Student: What stands out at this site on the glutaredoxin-dependent arsenate reductase from an FCB group bacterium?

Tutor: A phenylalanine on one of its helices, an aromatic ring with leucines and acidic residues nearby. All structures and binding outcomes here are computed, and none has been measured.

Student: The target sequence is MIKIYHNSRCGKSRECLAFLEDSGKEFEVIKYLENVPTLNELKSIIEKLNIKPIELVRQKEKIWIENFKNKTMSEDEIIQAMISSPILIERPIIVNGNKAVIARPLENALTIL

The starting design, an 84-residue minibinder, is QALPFRLAAFLRRGDFSREELEGLLELMRYAVRRYLRRARGGAGYSREEREAMREAMERFRRVNPEAARRMREENPEVERVLRQ

In silico complex, binder last:
């Protein structure tokens, strides 16, 4: 029941996918830019990652800098920003049951496979 | 099976403390790096990598010598790195 939240234009995401293919584990690929997580799905992922929502945000993205940086935002508002602009979501994310990691670096994936 | 996946299986079978995991994760870092290089036709472990892996194993052995022994017994590639 492994899921990878994948962006094919990201080198580290492609590397992670190839690693999972070689692992022999069954997994589902979620192209989150095309199939955006629901609010509840993203909250569940953040809980499994055991991080603050801001830590999942790609804060160097132009969209973040121009529209959200320097604003006081609640955690729910940060999550909603990622839903509205999914490019903001850090990748790749691996979810396995009640555990999740951001596979940066890739060896983090080994802790939950 | 390649070393990164053998190490993942080893980690799953144990209930390691944070201190134990620090050494294991460092070992896994170098195993993954080599694995990715080999997929591209790259070199084996460098001298610096072998030294770092030996240090990671020593830290792990100090905390859990029995698990360290099992690691070396179960993983010939690790044992080869530790010898040379």
């Amino acid at each position: 029941m492994i899921k990878i939240y994948h962006n094919s234009r990201c080198g580290k995401s492609r590397e992670c996918l190839a690693f999972l293919e070689d692992s022999g584990k069954e997994f589902e690929v979620i192209k989150y830019l095309e199939n955006v997580p629901t609010l509840n799905e993203l909250k569940s992922i953040i809980e499994k990652l055991n991080i603050k929502p801001i830590e999942l945000v790609r804060q160097k993205e132009k969209i973040w800098i121009e529209n959200f940086k320097n604003k006081t935002m609640s955690e729910d508002e940060i999550i909603q920003a990622m839903i509205s602009s999914p490019i903001l979501i850090e990748r790749p994310i691996i979810v396995n049951g009640n555990k999740a990691v951001i596979a940066r670096p890739l060896e983090n994936a080994l802790t939950i496979l | 099976q390649a070393l990164p996946f053998r190490l993942a299986a080893f980690l799953r079978r144990g209930d390691f403390s944070r201190e134990e995991l620090e050494g294991l994760l460092e070992l896994m870092r170098y195993a993954v790096r080599r694995y990715l290089r080999r997929a591209r036709g790259g070199a084996g472990y460098s001298r610096e990598e072998r030294e770092a892996m030996r240090e990671a194993m020593e830290r792990f052995r100090r905390v859990n010598p029995e698990a360290a022994r099992r690691m070396r017994e179960e993983n010939p590639e690790v044992e080869r790195v530790l010898r040379q």

Which way does affinity move on changing the binder's phenylalanine 5 to lysine and leucine 11 to aspartate?

Tutor: Downward, by prediction. In the starting design, Phe5 on helix 1 rests against the target's Phe19, Asp22 and Ser23, while Leu11 grazes its Thr111. The candidate has no reliable pose. Putting charges in place of two hydrophobic side chains may cost packing, though their effects can't be separated.

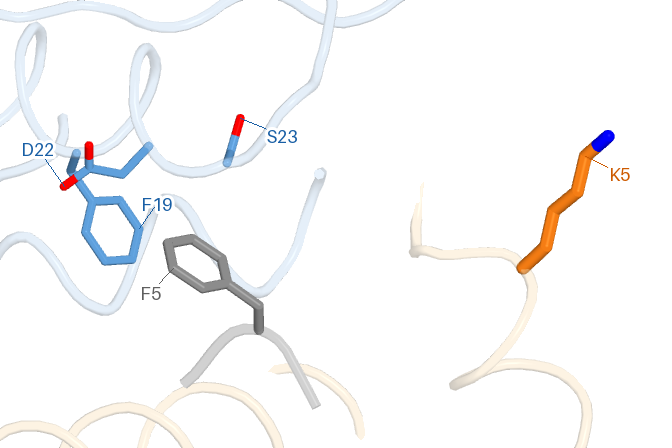
Phenylalanine 5 to lysine, overlaid on the earlier pose near Phe19, Asp22 and Ser23, with the old side chain gray, the new one orange and target residues blue. Dashes in these pictures mark polar contacts in a single prediction; the discussion ignores those that don't recur across predictions.

Student: Do valine 32 to isoleucine and leucine 36 to tyrosine increase binding, decrease it or leave it unchanged?

Tutor: They decrease predicted binding. Both sit on helix 2, where Val32 meets the target's Leu106 and Glu107, and Leu36 its Glu15 and Leu106. The candidate can't be placed with confidence. Both replacements are larger, so crowding is possible.

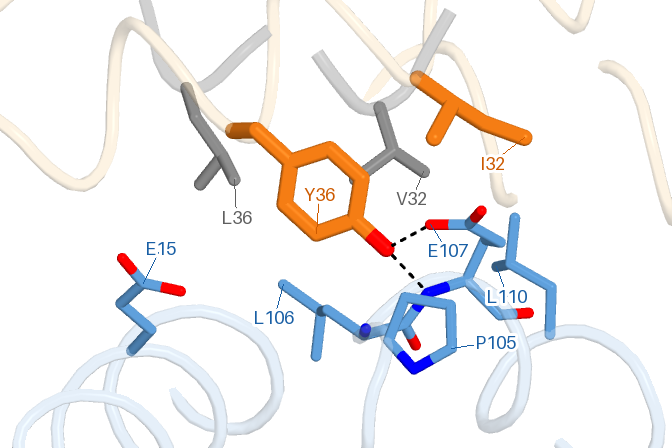
Valine 32 to isoleucine and leucine 36 to tyrosine, near the target's Glu15, Leu106 and Glu107.

Student: With arginine 29 to glutamine and valine 32 to lysine, where does the candidate stand against the incumbent?

Tutor: Behind it, as modelled. The binder's Arg29 forms a salt bridge with the target's Glu107, which neutral glutamine cannot do, and lysine would bring a charge beside the target's Leu106. Either could hurt, but no dependable pose emerges to check.

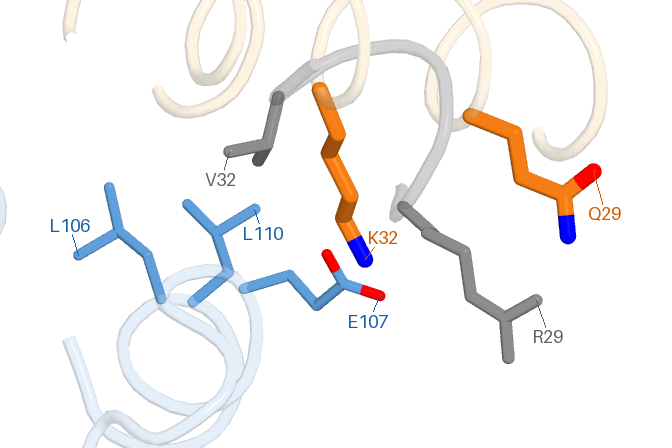
Arginine 29 to glutamine and valine 32 to lysine, near the target's Leu106, Glu107 and Leu110.

Student: Are proline 4 to alanine and tyrosine 35 to asparagine likely to harm binding?

Tutor: Yes, harm is predicted. The binder's Pro4 and Tyr35 both lean on the target's Phe19, and Tyr35 also hydrogen-bonds to its Asp22. The candidate's placement is uncertain, but smaller side chains would presumably cover less of that ring.

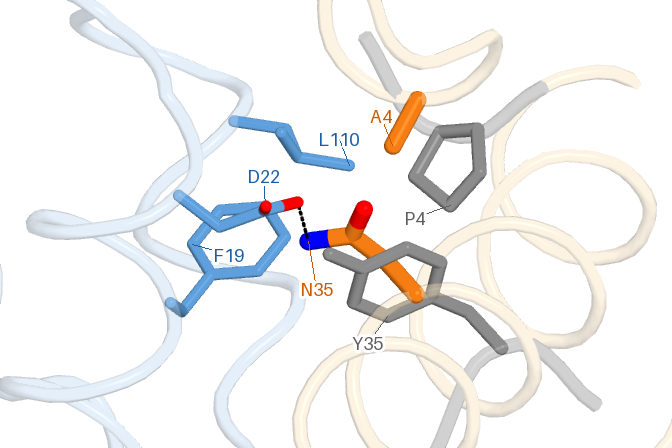
Proline 4 to alanine and tyrosine 35 to asparagine, near the target's Phe19 and Asp22.

Student: Where does affinity go with alanine 9 to glutamate and leucine 25 to methionine?

Tutor: Sharply upward, by prediction, and this candidate becomes the incumbent. Position 9 on helix 1 has no stable target contact before or after. On helix 2, Leu25 brushes the target's Thr111, whereas Met25 brushes its Glu107. Elsewhere, the binder's Pro4, Leu11 and Val32 all gain packing on the target's Leu110. Better burial of that leucine may explain the gain, but neither change can be credited alone.

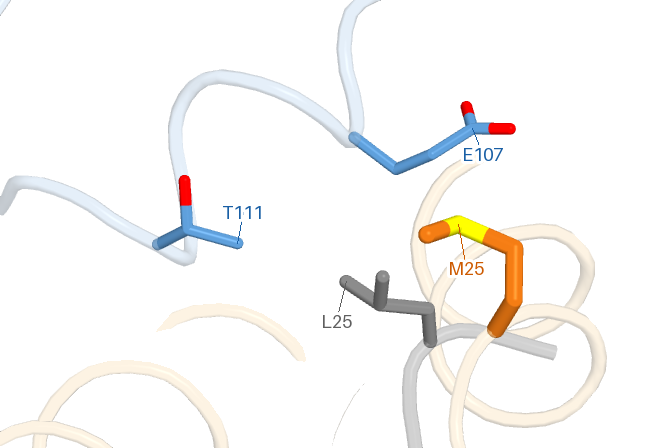
Leucine 25 to methionine, near the target's Glu107 and Thr111.

Student: How would you classify the effect of phenylalanine 5 to asparagine and arginine 29 to proline?

Tutor: As a large decrease in computed binding, with no trustworthy pose. Asparagine lacks the ring that Phe5 lays against the target's Phe19. Proline gives up the long side chain lying along the target's Glu107 and may also kink helix 2.

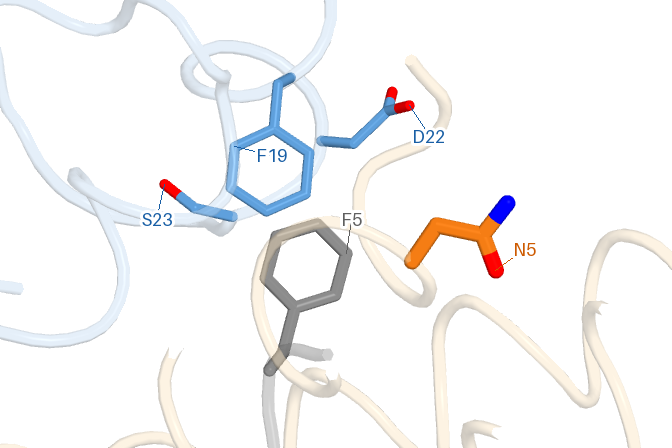
Phenylalanine 5 to asparagine, overlaid on the earlier pose near the target's Phe19, Asp22 and Ser23.

Student: Where do proline 4 to valine and phenylalanine 5 to methionine leave the candidate?

Tutor: Far behind the incumbent in predicted binding. Met5 keeps the same target neighbours as Phe5, and Val4 still touches Phe19. But positions 4 and 32 both lose the target's Leu110, even as the binder's Met25 settles onto Glu107 and Thr111. Less cover for Leu110, or the missing aromatic ring, may outweigh that new packing.

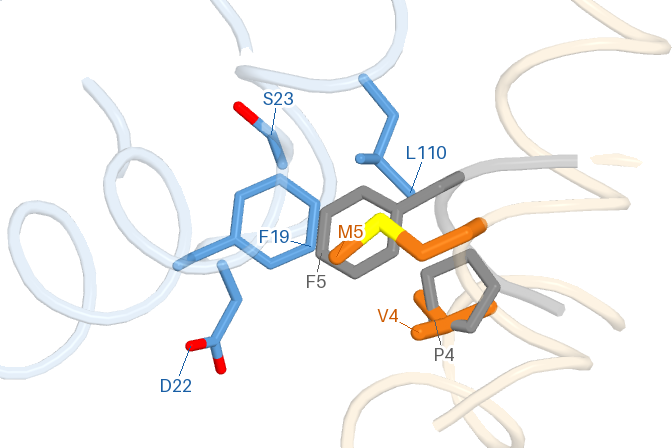
Proline 4 to valine and phenylalanine 5 to methionine, near the target's Phe19, Asp22, Ser23 and Leu110.

Student: Should I expect harm from arginine 12 to tryptophan and arginine 29 to phenylalanine?

Tutor: Yes, severe harm is predicted. Arg12 on helix 1 sits close to the target's Lys25, so removing its charge might relieve repulsion. Yet the candidate finds no convincing pose. Perhaps the rings fit poorly, or the target's Glu107 needs a positive partner.

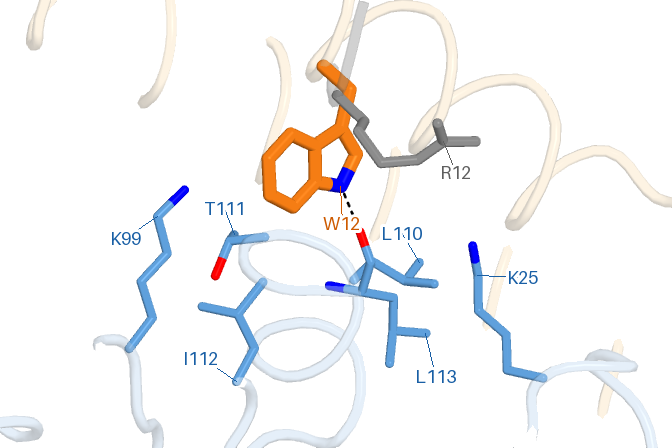
Arginine 12 to tryptophan, near the target's Lys25, Leu110 and Leu113.

Student: Which direction does affinity take with leucine 11 to lysine and leucine 36 to methionine?

Tutor: Steeply downward in the prediction, leaving the pose unresolved. The incumbent's Leu11 covers the target's Leu110, which seems a poor neighbour for a charge. Methionine might also fit the target's Glu15 and Leu106 less snugly than Leu36 does.

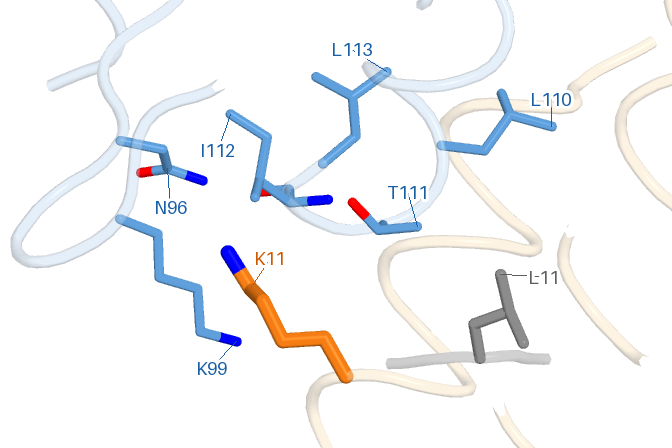
Leucine 11 to lysine, overlaid on the earlier pose near the target's Leu110 and Thr111.

Student: Is binding increased, decreased or unchanged by arginine 29 to alanine and valine 32 to alanine?

Tutor: Greatly decreased, as computed, and no placement is reliable. Between them, the incumbent's Arg29 and Val32 cover the target's Leu106, Glu107 and Leu110. Alanine suits a helix but is probably too short to reach across that surface.

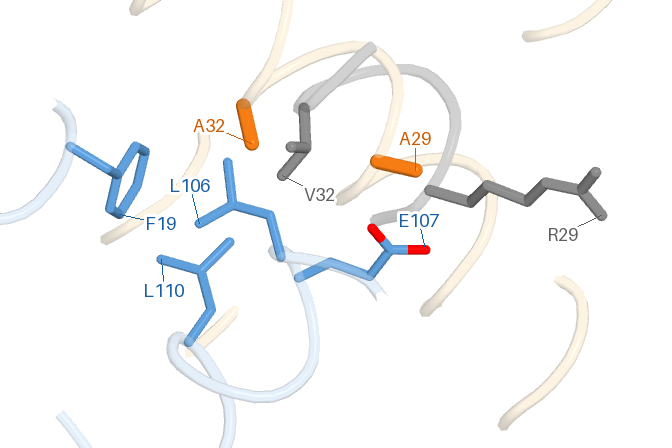
Arginine 29 to alanine and valine 32 to alanine, near the target's Leu106, Glu107 and Leu110.

Student: How does the candidate with alanine 8 to isoleucine and leucine 11 to tyrosine compare with the incumbent?

Tutor: It is predicted to be ahead, and it takes over as incumbent. Ala8 touches only the target's Leu110, while Ile8 reaches Phe19, Ala109, Leu110 and Leu113. Tyr11 keeps Leu110 and adds Thr111. The binder's Leu21 gains Thr111 too, and Met25 gains Glu107 and Leu110. In exchange, Pro4 and Val32 leave Leu110, and Tyr35 packs less on Asp22. The larger pair probably fills this hydrophobic patch better.

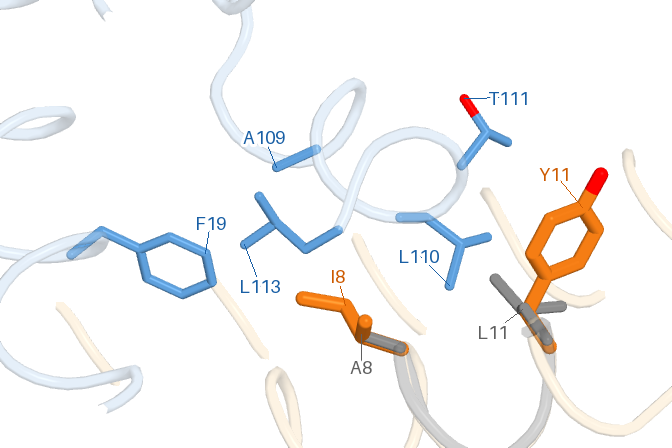
Alanine 8 to isoleucine and leucine 11 to tyrosine, near the target's Phe19, Ala109, Leu110, Thr111 and Leu113.

Student: Are glycine 23 to alanine and serine 46 to threonine likely to hurt?

Tutor: No, they are predicted to be about neutral, so the incumbent stays. Position 23 on helix 2 and position 46 in a loop make no lasting target contact with either side chain.

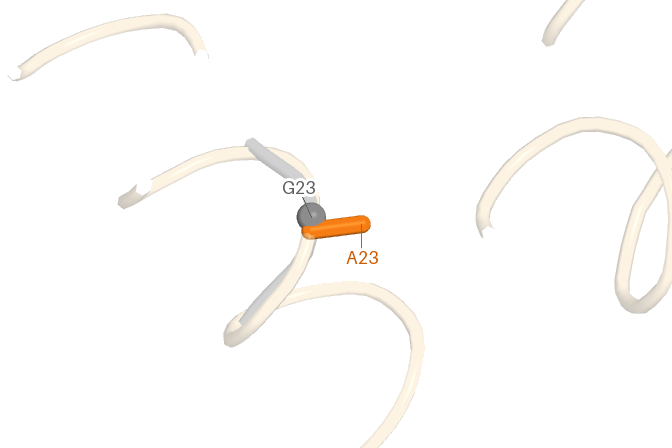
Glycine 23 to alanine, with no target residue close enough to draw.

Student: Which way does affinity shift with asparagine 75 to glutamate and valine 81 to isoleucine?

Tutor: Far downward, by prediction. Neither position, one in a loop and one on helix 5, holds the target before or after. Still, the binder's Tyr11 loses Leu110, Leu21 loses Thr111 and Met25 loses Glu107, while Val32 regains Leu110 and Arg33 forms a salt bridge with Glu107. The effect looks indirect, and the contacts don't reveal its origin.

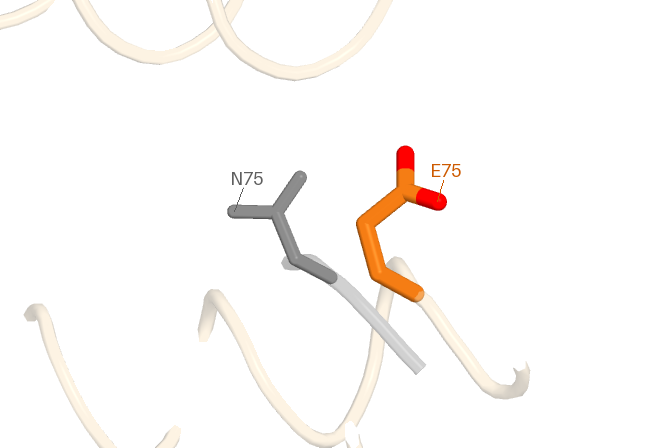
Asparagine 75 to glutamate, with no target residue close enough to draw.

Student: How would you class serine 46 to threonine together with methionine 71 to leucine?

Tutor: Predicted binding is essentially unchanged, and the incumbent remains. These are conservative changes in a loop and on helix 4, and neither old nor new residues engage the target steadily.

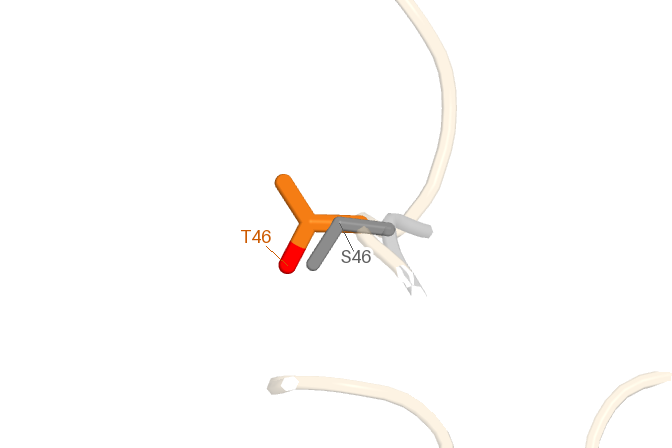
Serine 46 to threonine, with no target residue close enough to draw.

Student: Where does the candidate stand with isoleucine 8 to glycine and glycine 23 to alanine?

Tutor: Far behind the incumbent, as modelled. Gly8 only skims the target's Leu110, giving up Phe19, Ala109 and Leu113. The binder shifts, its Pro4 leaving Phe19 and its Met28 leaving Glu107. Ala23 stays clear of the target and appears harmless in the earlier pairing, so glycine is the likely cause, opening a gap and perhaps loosening helix 1.

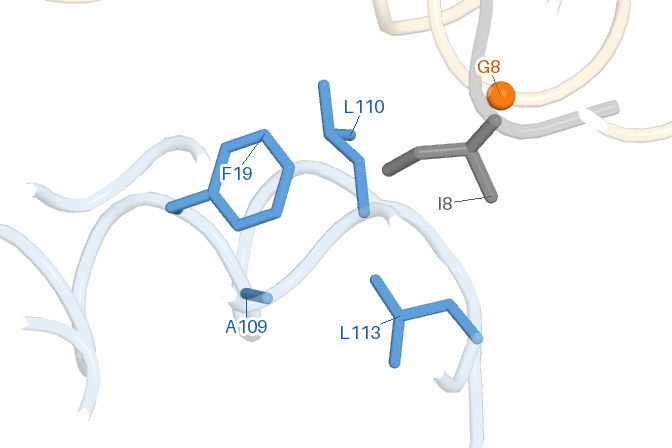
Isoleucine 8 to glycine, near the target's Phe19, Ala109, Leu110 and Leu113.

Student: Is harm likely from isoleucine 8 to glycine with alanine 43 to glycine?

Tutor: Yes, a large loss is predicted. Gly8 again merely grazes the target's Leu110, and loop position 43 has no steady contact either way. The pose moves, and the binder's Pro4, Tyr11 and Leu21 lose Phe19, Leu110 and Thr111 respectively. The repeated drop points to the missing side chain at position 8.

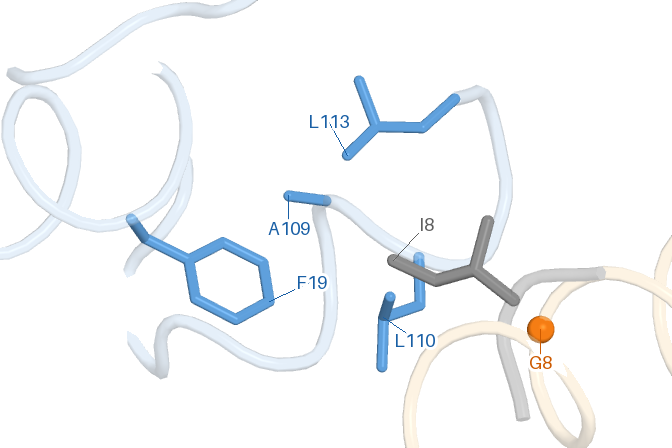
Isoleucine 8 to glycine, beside the target's Phe19, Ala109, Leu110 and Leu113.

Student: Which design is best overall?

Tutor: The incumbent carrying Ile8, Glu9, Tyr11 and Met25. It has a confidently modelled interface and is predicted to bind far better than the start. Its sequence is QALPFRLIEFYRRGDFSREELEGLMELMRYAVRRYLRRARGGAGYSREEREAMREAMERFRRVNPEAARRMREENPEVERVLRQ

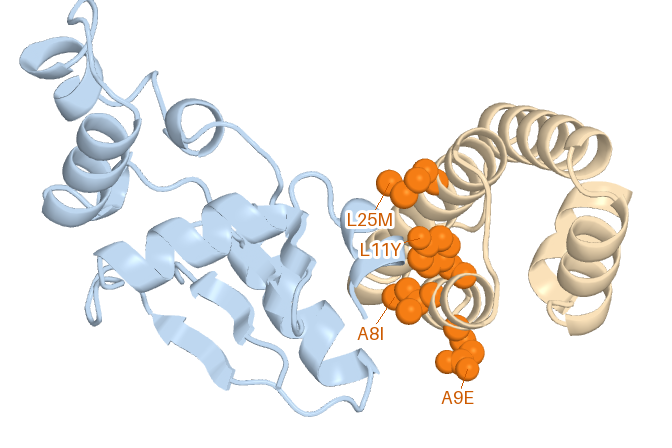
The final complex, with the target pale blue, the binder pale orange and side chains that differ from the start as orange spheres.

Student: So what does this target want from a binder?

Tutor: The predictions favor hydrophobic cover for its Phe19 and Leu110, supplied by the binder's first two helices. Position 8 has the strongest evidence, with isoleucine spanning both residues. Pro4, Phe5 and Tyr35 surround Phe19, and Tyr35 hydrogen-bonds to the target's Asp22. Tyr11, Leu21, Met25 and Met28 offer large, uncharged side chains to the target's Glu107, Leu110 and Thr111. Val32 and Leu36 supply aliphatic packing on its Leu106, and Arg29 a positive partner for Glu107.

The predictions disfavor glycine at binder position 8, charges at 5, 11 or 32, and replacing Phe5 or Arg29, although changes made in pairs leave individual blame uncertain. They tolerate mild changes at 23, 46 and 71, but the changes at 75 and 81 suggest that even positions off the interface can disturb it.